# Mutations in a minibinder against a TITAN-like protein

The binder covers a surface of a TITAN-like protein from Lamiales made up of a helix, the loops beyond it and a short strand. Aromatic and aliphatic side chains lie there among charged ones. The binder, a 78-residue minibinder, meets this surface mainly with its third helix. All structures and binding effects described here come from computation, not experiment.

Target sequence: MADQFQKKRPNPNNNKNAKKKNSEQHEFEFCQVCKLNHNKGRRHIYFPSHKNSLSSLLMRFQSKLSDVKFFVKTPIILRPEHADRSCLWCIFCDCDILELDSTFACGNAIRHLASEEHWKRVKGFMWKHGGEKDRVDSFRISEADFAKVNFELRS

Starting binder sequence: QRLTRAERKRARAKEALERFRELMREYAARGGAADPELDEAEAEIERRLEEEIDDEDSLFLVFLIVLQWIARLEQELQ

The predicted pose of the binder on its target:
């Protein structure tokens, strides 16, 4: 079965296609959005399955961001018996945001989502996976909103 | 038989919701004014806990939201 150059046999005008042999052989790579290995290179971000997986991940993150923003508006002290090891997994930064030492409910999540590092990671993630560049601010807490939060509640 | 992490978090959030309901009843019994915001919060939390898929982060966040409503009512009942 030696069909590795089937793609070099396009329509009859194919001398440019001989140069494309190596470009049609992509190494397998893991897509964190699709949770699958593929060998399609950058083309995979245009597949309907990738677009659907991306849309689903982004919508679920926005829902969690909305919940976290509830605590930006109305902070409460996080009691130790209520704390969990993690509050939120950040798909953009590929990390769990830990709340073990947080004084306020979602305090660490709020700081993470407002951080410059998170903002840069959202931009890179959207570029890498074919997300809409103008939606980056939809996945973070703006500096203006973070500045309104009063973390100087009496201890 | 051990519950999954999500099942434990859902159960903890449901316990907190029952505590919230208990405080709402006490607030009403002490002559607290009808407050549609409290009723809307209770209904929304219940809907999320009955309809929500097993997402640990979301279940934890719902739990924290209920705790915030509890704290608000405890403040009002002082």
């Amino acid at each position: 079965m030696a069909d590795q150059f089937q793609k070099k046999r396009p329509n009859p005008n194919n001398n440019k296609n001989a140069k494309k042999k190596n470009s049609e052989q992509h190494e397998f790579e893991f897509c964190q959005v699709c949770k699958l290995n593929h060998n399609k290179g950058r083309r995979h971000i245009y597949f309907p399955s990738h677009k659907n997986s991306l849309s689903s991940l982004l919508m679920r993150f926005q829902s969690k961001l909305s919940d976290v923003k509830f605590f930006v508006k109305t902070p409460i002290i996080l009691r130790p018996e209520h704390a969990d090891r993690s509050c939120l997994w950040c798909i953009f930064c590929d990390c769990d945001i830990l709340e073990l030492d947080s004084t306020f409910a979602c305090g660490n999540a709020i700081r993470h989502l407002a951080s410059e590092e998170h903002w840069k990671r959202v931009k890179g993630f959207m570029w890498k996976h074919g997300g809409e560049k103008d939606r980056v601010d939809s996945f973070r807490i703006s500096e203006a909103d973070f500045a309104k939060v009063n973390f100087e509640l009496r201890s | 038989q051990r519950l999954t992490r999500a099942e434990r978090k859902r159960a903890r959030a449901k316990e907190a919701l029952e505590r919230f309901r208990e405080l709402m009843r006490e607030y009403a019994a002490r002559g607290g004014a009808a407050d549609p915001e409290l009723d809307e919060a209770e209904a929304e939390i219940e809907r999320r806990l009955e309809e929500e898929i097993d997402d640990e982060d979301s279940l934890f966040l719902v739990f924290l939201i209920v705790l915030q409503w509890i704290a608000r009512l405890e403040q009002e009942l002082q």

In the starting model, binder L61, L64, I65 and Q68 lie along the target helix that carries K64, D67, V68, F70 and F71. Binder F60 meets target D84 and C87, while binder F63 and L67 touch target H82. Salt bridges join binder K9 to target D84, binder R48 to target D67, and binder D55 and D57 to target K64.

Each variant is made from, and compared with, the best design so far, called the working design. All mutations are in the binder.

## I65S

With I65S, predicted affinity is much lower. The isoleucine, in the third helix, rests against target D67, F70 and F71, whereas serine only grazes F71. A small polar side chain probably leaves the two aromatic rings without the nonpolar cover that isoleucine supplies.

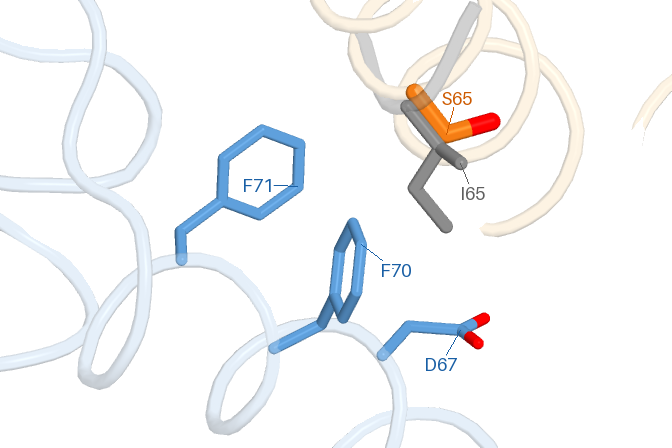
Binder mutation I65S beside target D67, F70 and F71, with the old side chain in gray, the new one in orange and target residues in blue. Only one of the repeated predictions is pictured each time, with dashes for its possible hydrogen bonds; some don't hold up in repeat predictions, and the text doesn't count them.

## F60L/I65V

F60L/I65V gives a far lower predicted affinity. The model cannot place this variant reliably, so its contacts are unknown. Both mutations shrink nonpolar side chains in the third helix, one facing target D84 and C87 and the other target D67, F70 and F71. A looser fit is plausible, but neither mutation can be singled out.

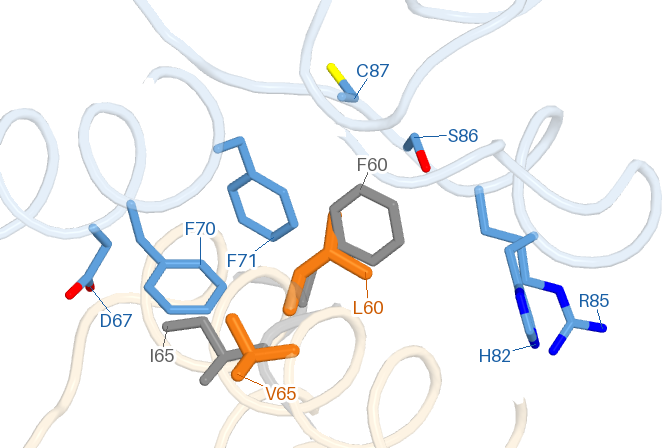
Binder mutations F60L/I65V with target D67, F70, F71, H82, R85, S86 and C87.

## R48Y/I65V

Predicted affinity also drops steeply for R48Y/I65V. No dependable binding geometry emerges. Tyrosine lacks the charge that lets R48, in the second helix, pair with target D67, and valine is a carbon short of isoleucine. I65V is shared with the previous variant, which makes it a suspect, but it is not tested alone.

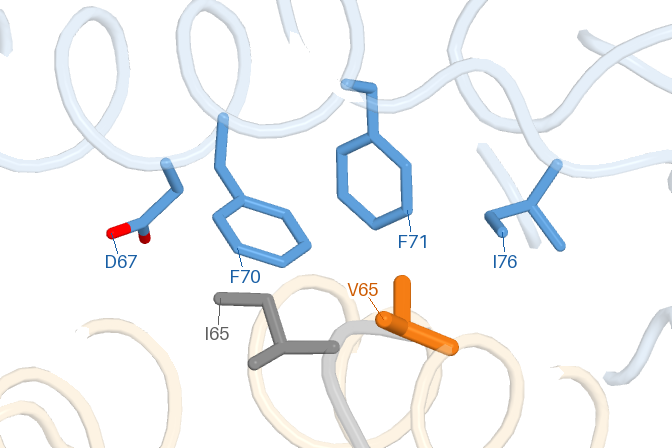
Binder mutation I65V with target D67, F70, F71 and I76.

## D57L

The D57L variant has much lower predicted affinity. Near the start of the third helix, the aspartate forms a salt bridge with target K64 and a hydrogen bond to the backbone of target W89. Leucine still touches target K64, C87 and L88 but makes neither polar interaction. Binder F60, L61 and Q68 also lose contacts, although binder K9 gains a hydrogen bond to target S86. The site appears to need hydrogen bonding more than nonpolar bulk.

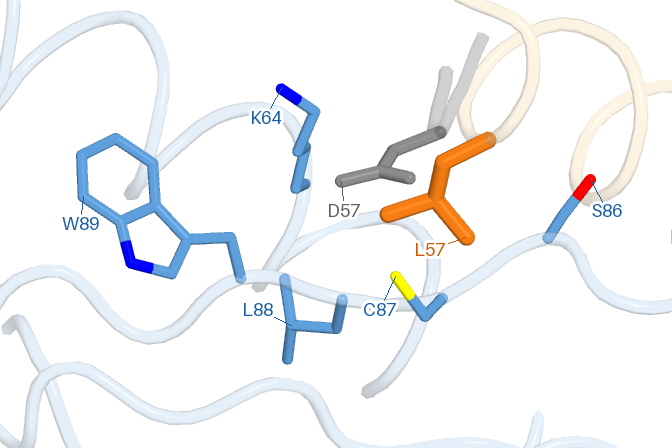
Binder mutation D57L with target K64, S86, C87, L88 and W89.

## R48K/L61W

For R48K/L61W, predicted affinity is far below that of the working design. The variant has no well-defined position on the target. Lysine keeps the positive charge that faced target D67, though with less reach. Tryptophan may be too large for the space leucine fills against target K64, D67 and V68, but the two effects are not separated.

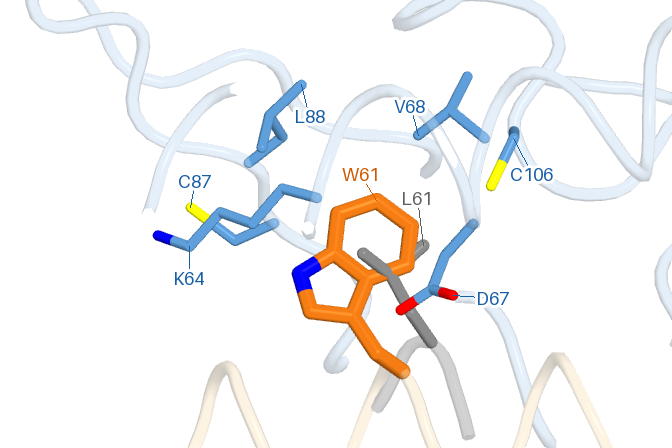
Binder mutation L61W with target K64, D67, V68, C87, L88 and C106.

## R48D/L64A

R48D/L64A lowers predicted affinity sharply. The modelled complex is too uncertain to show new contacts. Aspartate puts a negative charge where arginine paired with target D67, and alanine removes most of the side chain that met target F71. Charge repulsion, a gap in the interface or both could be responsible.

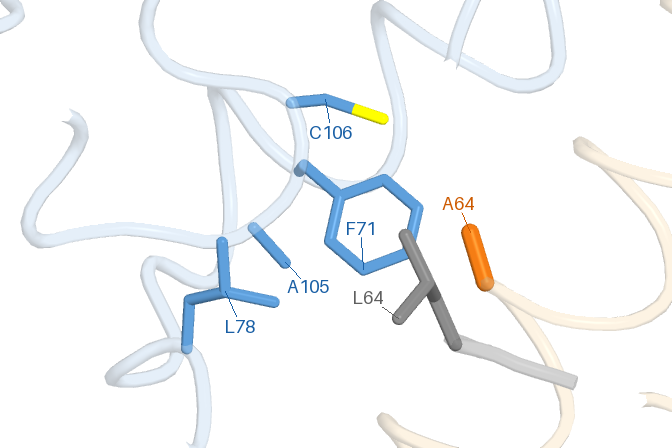
Binder mutation L64A with target F71, L78, A105 and C106.

## D57L/L67Y

When D57L is combined with L67Y, predicted affinity is much lower. The tyrosine keeps the former leucine's contact with target H82 and reaches target R79, to which it hydrogen bonds. Binder L57 again lacks the polar interactions of aspartate and now loses touch with target K64. D57L is costly enough alone that the effect of L67Y stays unclear. The starting sequence remains the working design.

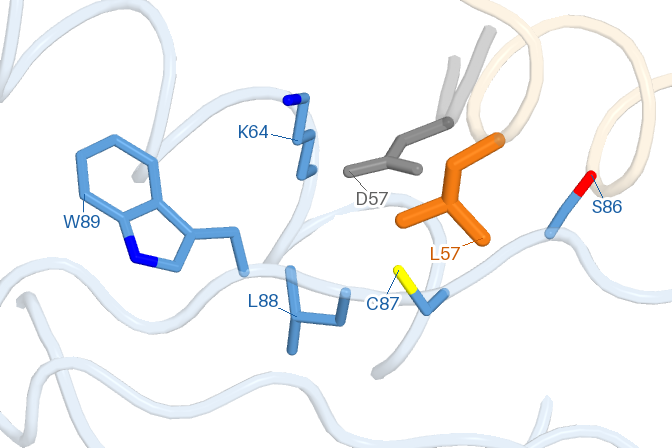
Binder mutation D57L with target K64, S86, C87, L88 and W89.

## A71I

A71I yields a higher predicted affinity. Alanine, farther along the third helix, has no persistent contact with the target, whereas isoleucine reaches I76 in a target loop. The gain probably comes from burying these two nonpolar side chains against each other.

This variant becomes the working design. In its model, binder L64 also touches target A105, binder Q68 hydrogen bonds to the backbone of target F70 as well as T74, and binder D57 no longer shows its salt bridge.

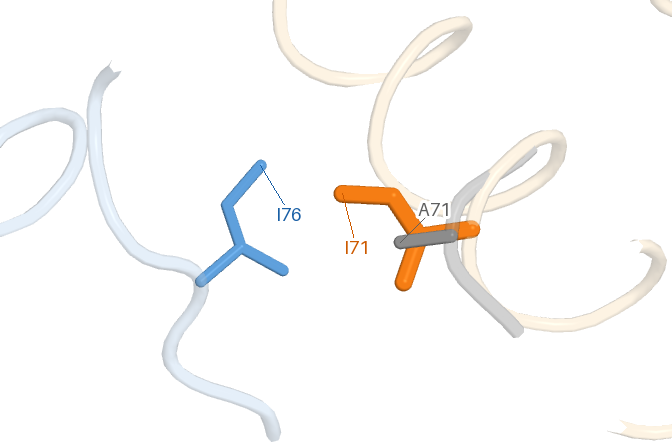
Binder mutation A71I with target I76.

## L64N

Predicted affinity is far lower with L64N. The leucine sits against target F71 and A105, and with asparagine the model finds no reliable bound arrangement. The two side chains are similar in size, so the likely problem is a polar amide in a nonpolar site, where it would shed water without gaining good hydrogen-bond partners.

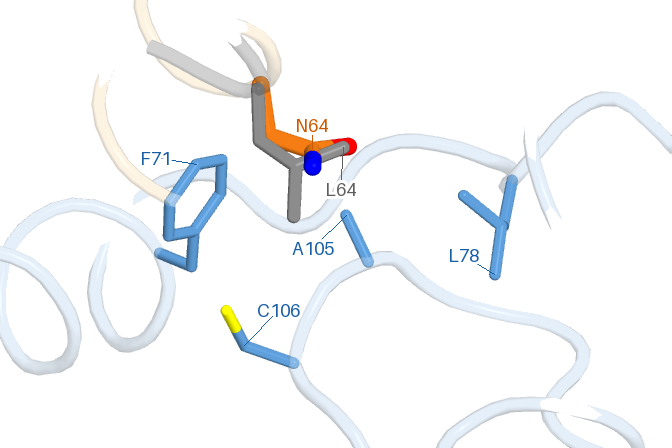
Binder mutation L64N with target F71, L78, A105 and C106.

## F63R

F63R brings a large fall in predicted affinity. The phenylalanine lies against target H82, while arginine merely brushes H82 and E81 and forms no salt bridge with that glutamate. Contacts shift elsewhere too: binder D57 pairs with target K64 again, and binder Q68 loses its hydrogen bond to target F70. A flexible, charged chain seems a poor substitute for a ring beside the histidine.

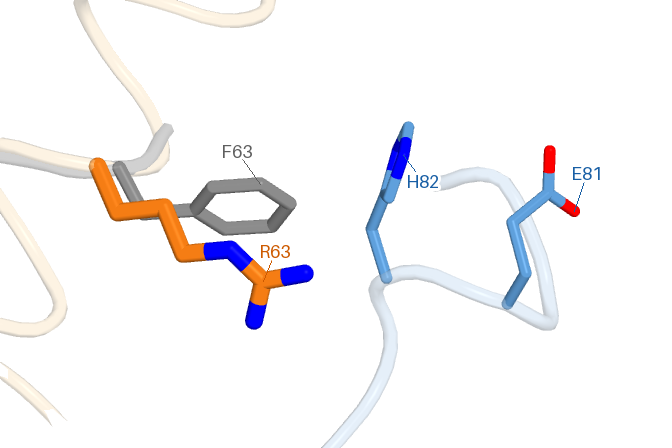
Binder mutation F63R with target E81 and H82.

## S58D/L67H

With S58D/L67H, predicted affinity is lower. Binder position 58 is only marginally in contact with target K64 as either serine or aspartate, so the new charge gains no salt bridge. Binder H67 touches target R79 in addition to H82. However, binder Q68 loses its hydrogen bonds to the target backbone, and binder R5 comes close to the like-charged target R85. These changes may explain the decline, which cannot be assigned to either mutation.

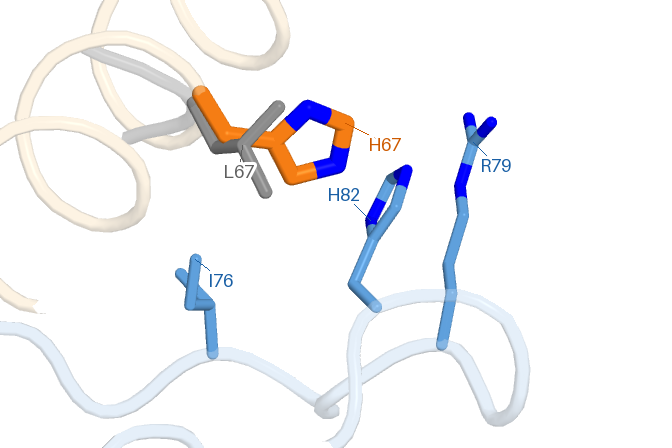
Binder mutation L67H with target I76, R79 and H82.

## I65F/Q68Y

I65F/Q68Y leaves predicted affinity essentially unchanged. Phenylalanine covers the same target residues as isoleucine: D67, F70 and F71. Tyrosine lies against target F70, T74 and I76 but gives up the glutamine's hydrogen bonds to the backbone. Aromatic contact may offset that loss, as may added salt bridges from binder R12 to target D84 and from binder D57 to target K64. The pair is tolerated but not carried forward.

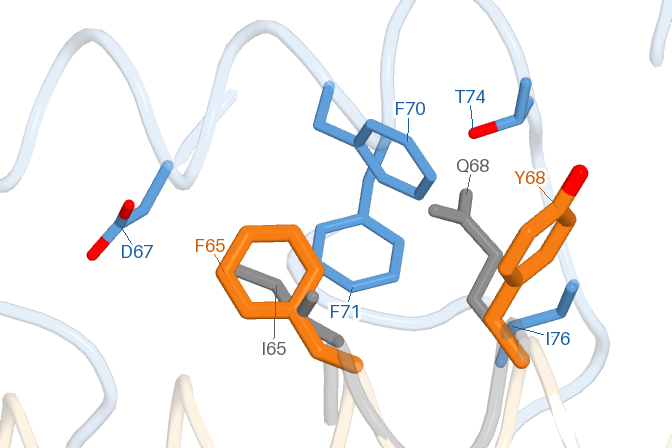
Binder mutations I65F/Q68Y with target D67, F70, F71, T74 and I76.

## D57S/F60Y

Predicted affinity is higher for D57S/F60Y. Serine gives up the aspartate's contacts, including the hydrogen bond to target W89, and bonds instead to the backbone of target C87. Tyrosine keeps the ring's contacts with target D84 and C87, adds A83 and E99, and hydrogen bonds to E99. Binder R12, in the first helix, gains a salt bridge with target D84.

The credit cannot be divided between the mutations. Set beside D57L, the result suggests that binder position 57 can do without a charge if it still hydrogen bonds to the target backbone. Both mutations join A71I in the working design.

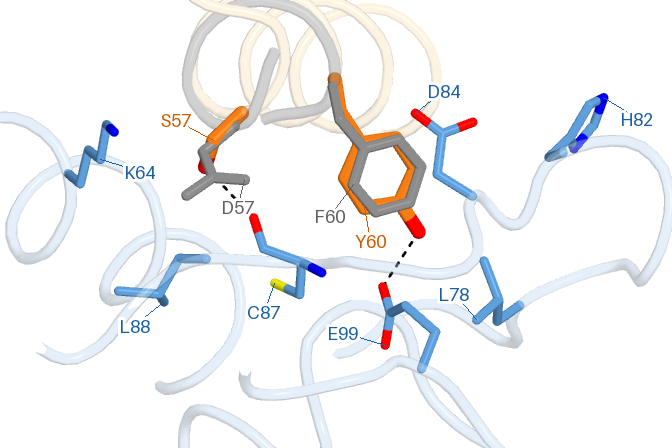
Binder mutations D57S/F60Y with target K64, L78, H82, D84, C87, L88 and E99.

## I65K

The I65K variant has lower predicted affinity. Lysine keeps the contacts with target D67, F70 and F71 and even adds a salt bridge to D67. Nearby, binder L64 loses target A105, and binder Q68 loses target F71 and its hydrogen bond to F70. As with serine, the inference is that a fully nonpolar side chain suits the phenylalanines better, and the ion pair does not make up the difference.

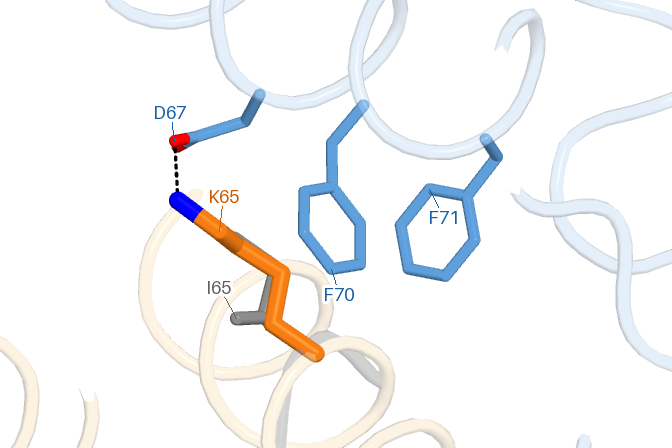
Binder mutation I65K with target D67, F70 and F71.

## L67S

L67S lowers predicted affinity. Leucine rests on target H82, which serine scarcely reaches, and binder L64 and Q68 lose the same interactions as in the previous variant. Covering the histidine probably helps seat the helix. Bulk gives no guarantee, however, since the paired variants with tyrosine or histidine here also have lower predicted affinity.

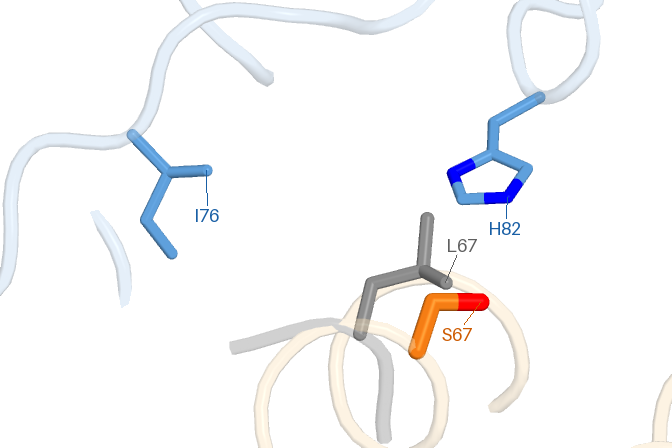
Binder mutation L67S with target I76 and H82.

## R12V/L64F

For R12V/L64F, predicted affinity is much lower. The binder's placement is uncertain, leaving no new contacts to inspect. Valine cannot keep the salt bridge to target D84, and phenylalanine may crowd the space beside target F71 and A105. Either could account for the loss, and neither is retained.

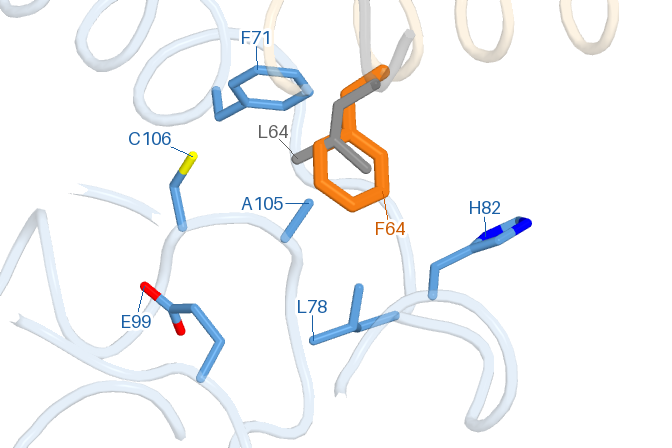
Binder mutation L64F with target F71, L78, H82, E99, A105 and C106.

## The final design

The best design carries D57S/F60Y/A71I. Its predicted affinity is much higher than that of the starting binder, and its interface is modelled with confidence.

Final binder sequence: QRLTRAERKRARAKEALERFRELMREYAARGGAADPELDEAEAEIERRLEEEIDDESSLYLVFLIVLQWIIRLEQELQ

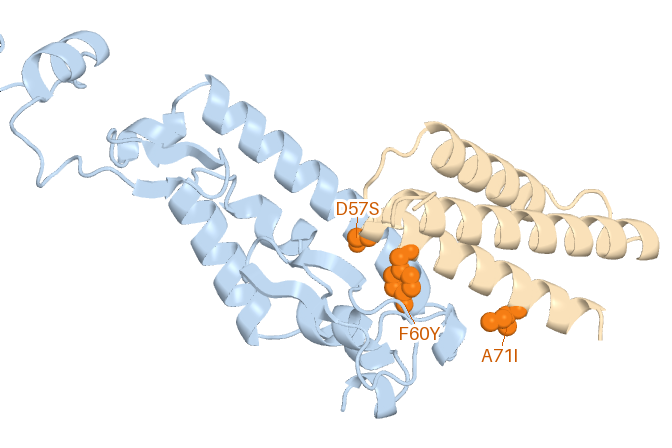
The final complex, with the target in pale blue, the binder in pale orange and the side chains that differ from the start as orange spheres.

## What this target wants from a binder

The predictions favor a helix with a closely fitted nonpolar face. Binder L61, L64 and I65 cover the target helix from K64 to F71, binder F63 and L67 cover target H82, and binder I71 extends the contact to target I76. Leucine is the best-supported choice at position 64. Position 65 suits isoleucine and accepts phenylalanine when paired with Q68Y.

Around this face, the predictions favor hydrogen-bonding side chains: binder S57 and Y60 together, directed at the target C87 backbone and E99, and binder Q68 at the backbone of target F70 and T74. In the final model, binder K9 and R12 pair with target D84, binder R48 with target D67, and binder D55 with target K64, though no variant isolates the value of these salt bridges.

The mutations to avoid, by these predictions, are leucine at binder position 57, arginine at 63, asparagine at 64, serine or lysine at 65, and serine at 67. Changes to binder R12, R48 and L61 appear only in pairs with much lower predicted affinity and call for caution.